# A minibinder on the surface of a Helicobacter beta-lactamase

The surface this binder covers is made of helices and the loops beside them. Much of it is hydrophobic, a spread of proline, isoleucine, methionine and aromatic side chains, with some charged residues among them. It belongs to a beta-lactamase from *Helicobacter cetorum*, and the sequence used here may be a single domain of that protein.

The target: MGASLMASGCTSIYIHKAKVAYAKGDCPNTIRNLRMLTSNPIALYSLGQLYKKGECVEKDPQEAESYIEKAFDGIPMVKFIKKRAIIPN

The starting design, a 94-residue minibinder: SNKEKIRETIREIKALSTPQLYVILMTLLPEDEPNKQGEAFAYLLVKQSLKILLKRSKGKDKESVLRSMERLKESYDNMSEEVKEEIRRKYPNQ

Every structure and outcome below is a computed prediction, and none comes from an experiment. Each step makes one or more substitutions in the working design, meaning the best variant so far, and is compared with it. Substitutions always refer to the binder.

## Helices 2 and 3

For Q20M, predicted binding to the target is lower. The binder's Gln20, in helix 2, rests against target Pro41 and Ile75, whereas the methionine variant has no reliably modelled position on the target. Methionine has a similar reach but lacks the amide, which suggests that a polar tip matters here. The starting design stays.

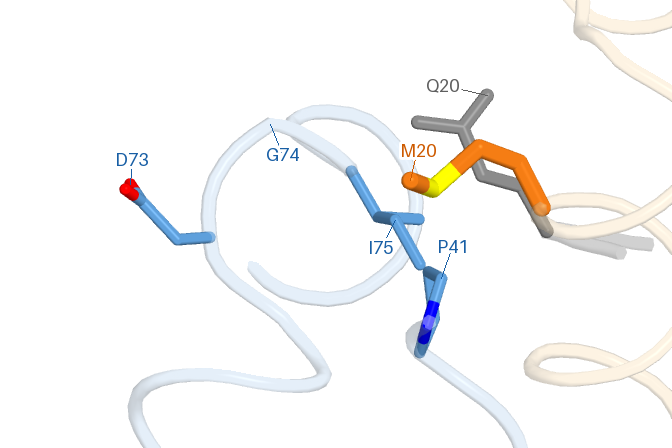
Q20M beside target Pro41, Asp73 and Ile75, with the old side chain in gray, the new one in orange and target residues in blue. Only one of the repeated predictions is pictured each time, with dashes for its possible hydrogen bonds; the discussion ignores those that don't recur across predictions.

In the next step, E8K/K36P/F41Y raises predicted binding greatly and becomes the working design. Binder positions 8, in helix 1, and 36, in a loop, have no consistent contact with the target before or after. In helix 3, Tyr41 lies against target Phe80, as the phenylalanine did.

The whole binder shifts, however. Its Gln20 gains a hydrogen bond to the backbone of target Asp73, and its Pro19 and Tyr22 reach target Thr11. Binder Met26 gives up a backbone hydrogen bond to target Tyr45, and binder Glu39 stops packing against target Arg84. Proline may stiffen the loop usefully, but this step cannot assign credit to any one substitution.

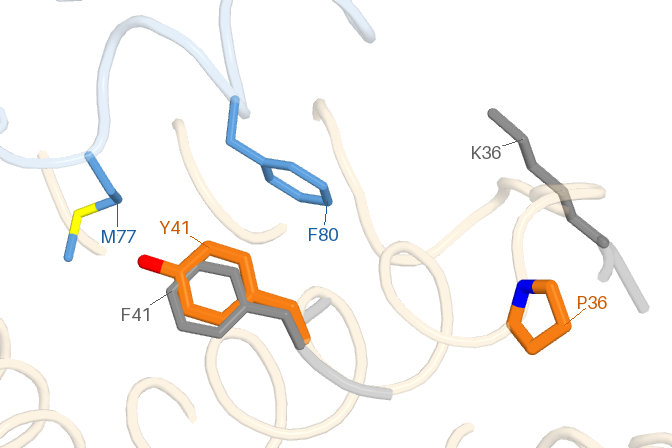
F41Y and K36P with target Met77 and Phe80, the old binder overlaid on the new pose.

If V23M is engineered into this binder, the target is expected to find it a much looser partner. Binder Val23, in helix 2, nestles among target Pro41, Tyr45 and Phe72, and with methionine no convincing complex emerges. Both side chains are hydrophobic, so the likely problem is a long chain in a space suited to a short, branched one. Valine stays.

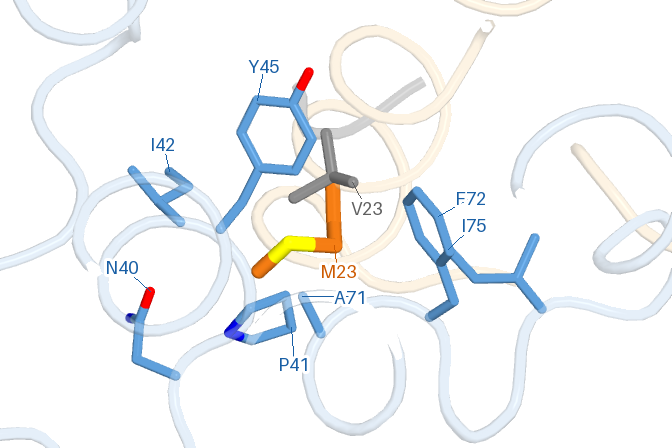
V23M overlaid on the earlier pose, among target Pro41, Ile42, Tyr45 and Phe72.

The predicted affinity of the Q20I/M26I/A42L variant, set against the working design, comes out far behind. Beforehand, binder Gln20 bonds to the backbone of target Asp73, binder Met26 touches target Ser4, Ser8, Ile42 and Tyr45, and binder Ala42, in helix 3, meets target Phe80. Afterward, the binder's placement is uncertain. Isoleucine cannot make glutamine's hydrogen bond, and leucine may crowd the phenylalanine ring, but the effects cannot be separated. All three are dropped.

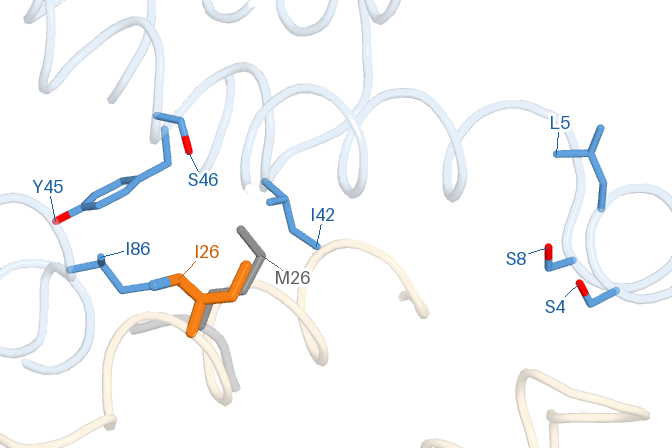
M26I with target Ser4, Ser8, Ile42 and Tyr45.

Following T27V, the target is predicted to be bound better than by the working design. Binder Thr27, in helix 2, sits against target Tyr45, Ile81, Arg84 and Ala85. Valine keeps those neighbors and adds target Phe72, while binder Met26 loses touch with target Ser8. Threonine and valine have nearly the same shape, differing by a hydroxyl versus a methyl, so the gain probably comes from matching a largely nonpolar pocket. T27V is carried forward.

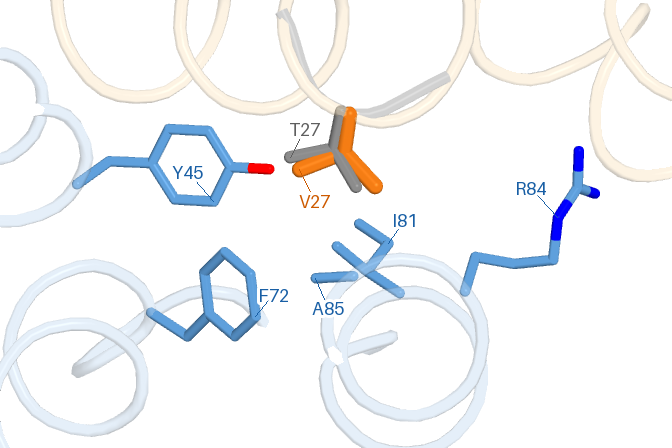
T27V among target Tyr45, Phe72, Ile81, Arg84 and Ala85.

## Helix 2 and the loop that follows

Once Y22T/E31W/D32F is made, the binder is expected to grip the target more loosely than the working design does. Binder Tyr22, in helix 2, spans target Ala7, Gly9 and Ile42, but the smaller threonine reaches only Ile42. In the binder's loop, Trp31 grazes target Arg84 where Glu31 grazed target Ala3, and Phe32 loses the hydrogen bond that Asp32 makes to the backbone of target Met1. The new rings seem to find little to replace what is lost, and the set is discarded.

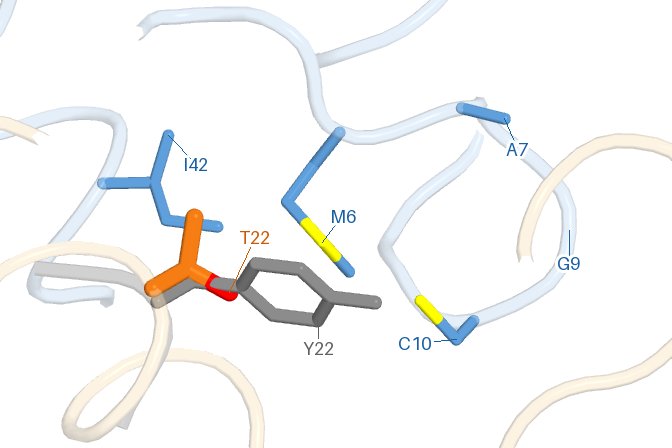
Y22T with target Ala7, Gly9 and Ile42.

For M26Y/Q37W/D61S, modelled binding is lower. In helix 2, Tyr26 keeps methionine's contacts with target Ile42 and Tyr45 but misses target Ala7. In the binder's loop, Trp37 leans on target Arg84 as glutamine did, and in helix 4, Ser61 loses aspartate's faint contact with target Ser8 and Gly9. A looser hold on the target's N-terminal loop is one plausible cause. None is kept.

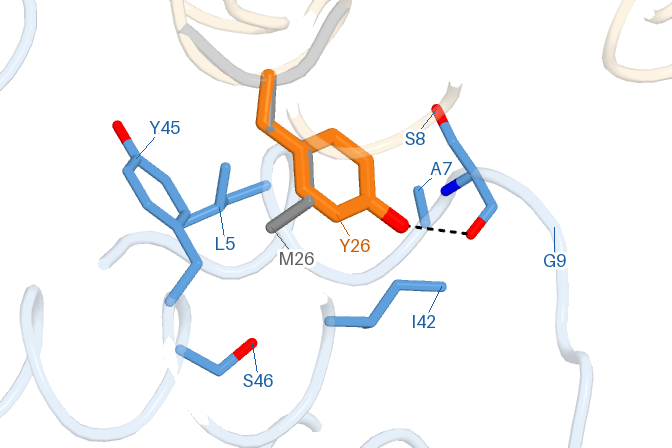
M26Y with target Ala7, Ile42 and Tyr45.

Here Q37V keeps predicted binding steady. The binder's loop residue Gln37 lies along target Arg84, while the shorter valine has no lasting contact with the target. That interaction appears to contribute little, and the working design is unchanged.

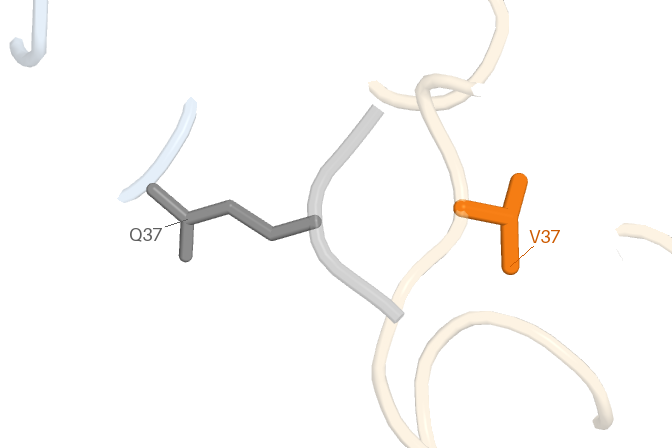
Q37V, with the old binder overlaid on the new pose and no target residue near enough to draw.

If M26K/Q37I/L45F is built in, the target is predicted to find the binder a far looser partner. In the working design, Met26 touches target Ala7, Ile42 and Tyr45, Gln37 meets target Arg84, and Leu45 in helix 3 fits against target Met77 and Phe80. The variant settles into no dependable arrangement and is set aside. Since position 37 tolerates valine, suspicion falls more on lysine's charge amid nonpolar neighbors, or on the bulkier ring at 45.

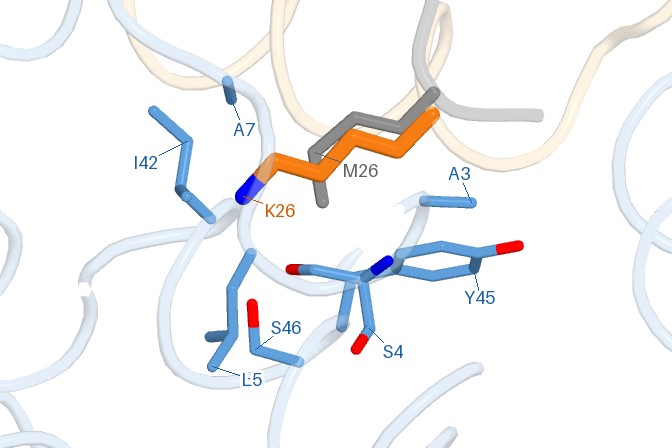
M26K overlaid on the earlier pose, near target Ala7, Ile42 and Tyr45.

## Helix 1, the central patch and the rim

The computed affinity of E12F/D32T/Q37E comes out far behind that of the working design. Binder Glu12, in helix 1, ordinarily touches target Pro76, while binder Asp32 bonds to the backbone of target Met1 and binder Gln37 meets target Arg84. The variant cannot be placed with confidence, and the contacts do not reveal which substitution is responsible. None goes forward.

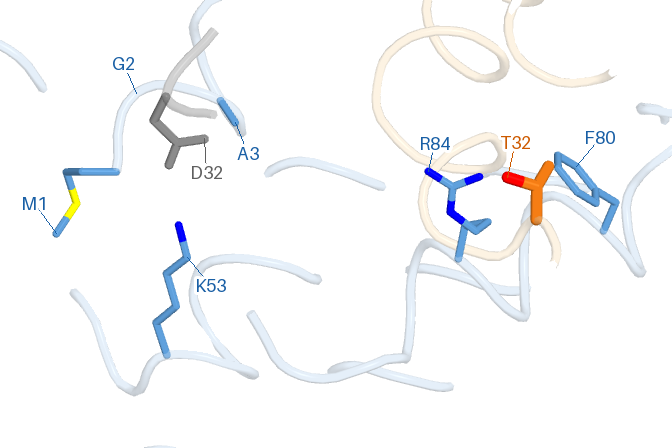
D32T overlaid on the earlier pose, with target Met1, Lys53 and Arg84.

Following E12L, the target is expected to be bound about as well as by the working design. Leucine rests on target Pro76 just as glutamate does, and binder Glu31 gains packing against target Ala3. The negative charge at position 12 therefore seems dispensable, with the carbon chain perhaps supplying the contact. With no clear gain, Glu12 remains.

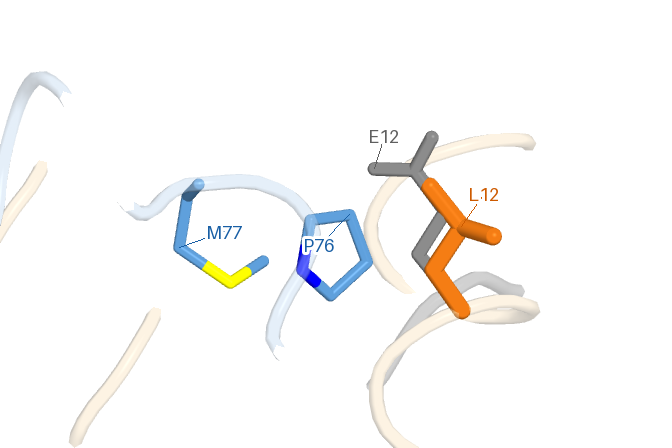
E12L beside target Pro76 and Met77.

Once V23Y/D32Q/S64D is made, the binder is predicted to grip far more loosely. The substitutions replace Val23, which sits among target Pro41, Ile42, Tyr45 and Phe72, along with Asp32 and helix 4's Ser64, which hydrogen-bond to the target's Met1 backbone and Ser8 respectively. No trustworthy pose results, and the set is dropped. Tyrosine overfilling the valine site would agree with V23M, though the polar changes may also contribute.

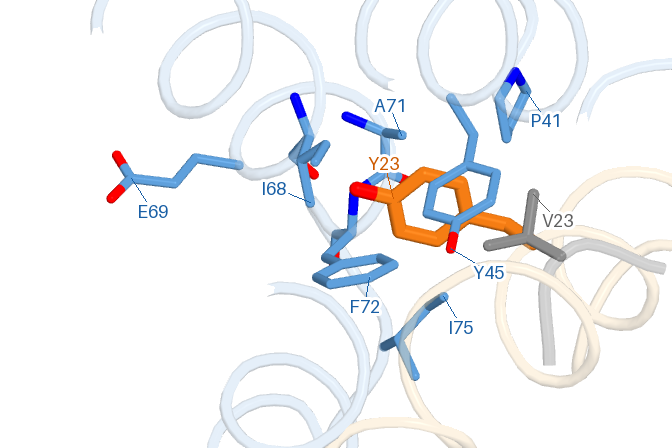
V23Y overlaid on the earlier pose, among target Pro41, Tyr45, Phe72 and Ile75.

For Q20W/V23F/E31F, predicted binding is much lower. Aromatic rings replace binder Gln20, which engages target Ile75 and the Asp73 backbone, binder Val23 in its hydrophobic pocket, and binder Glu31, which only brushes target Ala3. The modelled complex is too uncertain to show new contacts. Crowding along helix 2 and the loss of glutamine's hydrogen bond are reasonable suspects, and the working design stands.

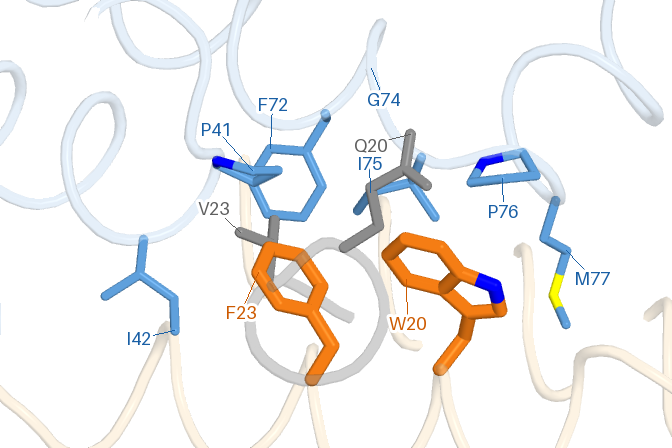
V23F and Q20W with target Pro41, Ile42, Phe72 and Ile75.

Here E31R leaves computed binding about level. Glutamate's glancing contact with target Ala3 disappears, arginine finds no regular partner, and binder Val23 slips away from target Ile42. Tolerating a charge reversal suggests that this loop position faces mostly solvent. The substitution is not adopted.

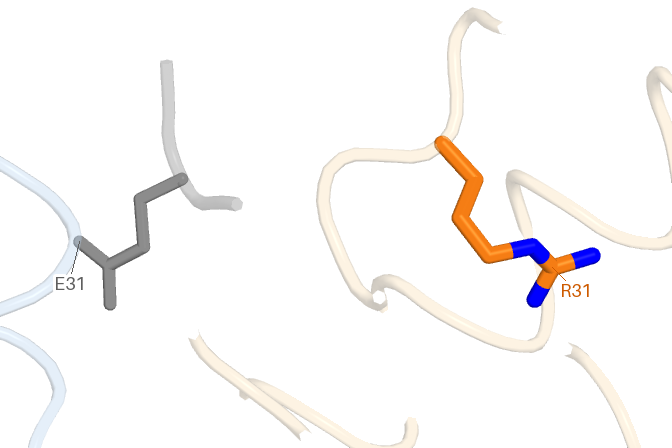
E31R, with the old binder overlaid on the new pose and no target residue within drawing range.

If E12K is introduced, the target is expected to find the binder a much looser partner. Glutamate sits against target Pro76, but with lysine the binder has no well-defined position. Leucine is tolerated here, so the added positive charge is a likelier cause than the missing negative one. The target's sequence just beyond Pro76 is rich in basic residues, which could repel it. Glu12 stays.

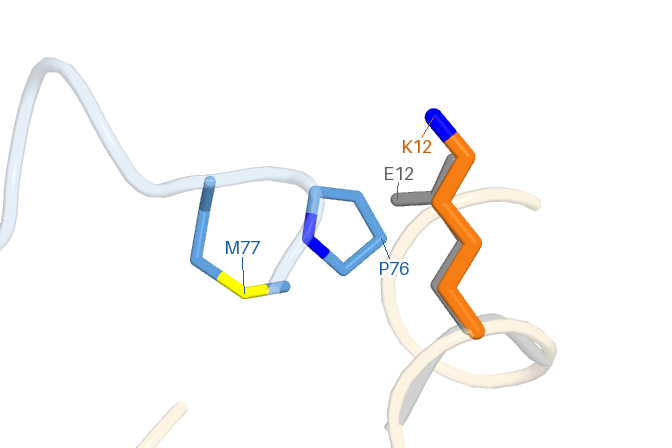
E12K overlaid on the earlier pose, beside target Pro76 and Met77.

## Around the target's Phe80 and Ile81

The predicted affinity of V27T/K60E/K62R, set against the working design, comes out behind. Binder positions 60 and 62, in helix 4, make no sustained target contact in either form. Binder Thr27 keeps target Tyr45, Ile81 and Ala85 but loses Phe72 and Arg84, and binder Val23 loses target Ile42. New contacts, from binder Met26 to target Ser8 and from binder Asp61 to the backbone of target Cys10, apparently do not compensate. The result mirrors T27V and points to the returning hydroxyl, although this step does not isolate it. The set is not kept.

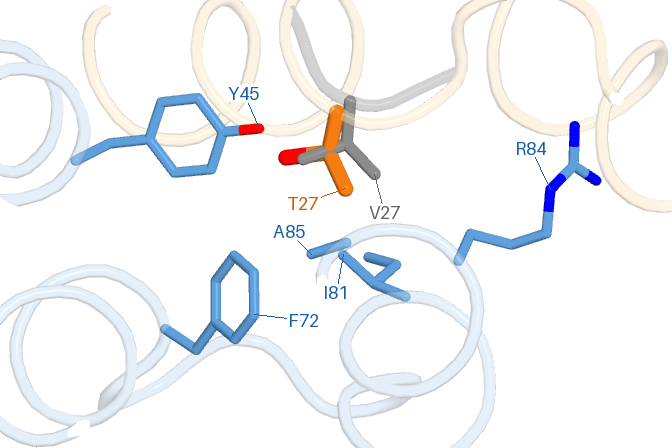
V27T among target Tyr45, Phe72, Ile81, Arg84 and Ala85.

Following Y41F, the target is predicted to be bound about as well as before. Either ring in helix 3 lies against target Phe80, so tyrosine's hydroxyl seems to add little. This suggests that the earlier gain from E8K/K36P/F41Y owes more to E8K, K36P or both, which direct contacts do not explain. Tyr41 is retained.

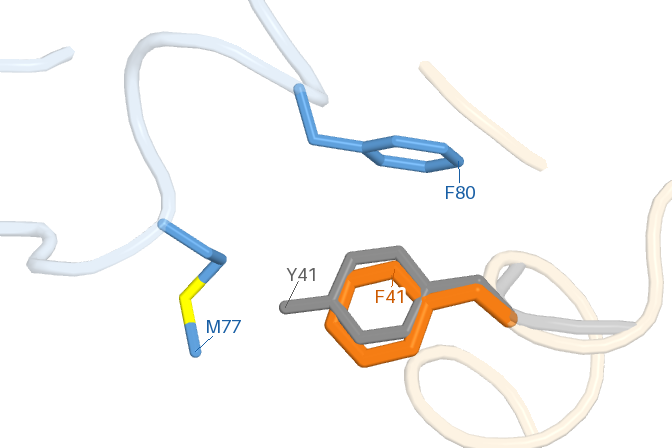
Y41F beside target Met77 and Phe80.

## The whole interface

The best design of the series carries E8K/T27V/K36P/F41Y. It is predicted to bind far better than the start, and its interface is modelled with confidence.

Its sequence: SNKEKIRKTIREIKALSTPQLYVILMVLLPEDEPNPQGEAYAYLLVKQSLKILLKRSKGKDKESVLRSMERLKESYDNMSEEVKEEIRRKYPNQ

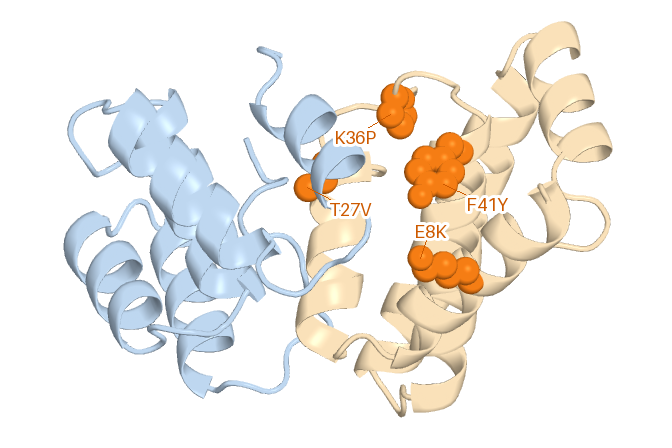
The final complex, with the target in pale blue, the binder in pale orange and side chains that differ from the start as orange spheres.

The predictions favor a binder whose helix 2 presents compact hydrophobic side chains to the patch around target Tyr45 and Phe72. Valine suits both position 23, where every larger residue tried accompanies a steep decline, and position 27, where it outperforms threonine. Beside them, the favored design keeps Gln20 for its hydrogen bond to the backbone of target Asp73, and Tyr22 and Met26 to bridge target Ile42 and the N-terminal loop.

On helix 3, either phenylalanine or tyrosine serves at 41, joining Ala42 and Leu45 around target Phe80. The evidence for binder positions 22, 26, 42 and 45 comes only from combined substitutions, as does the case for keeping Lys8 and Pro36. Loop positions 31 and 37 look more forgiving. The predictions argue against extra bulk at 23, losing the amide at 20, a hydroxyl at 27 and a positive charge at 12.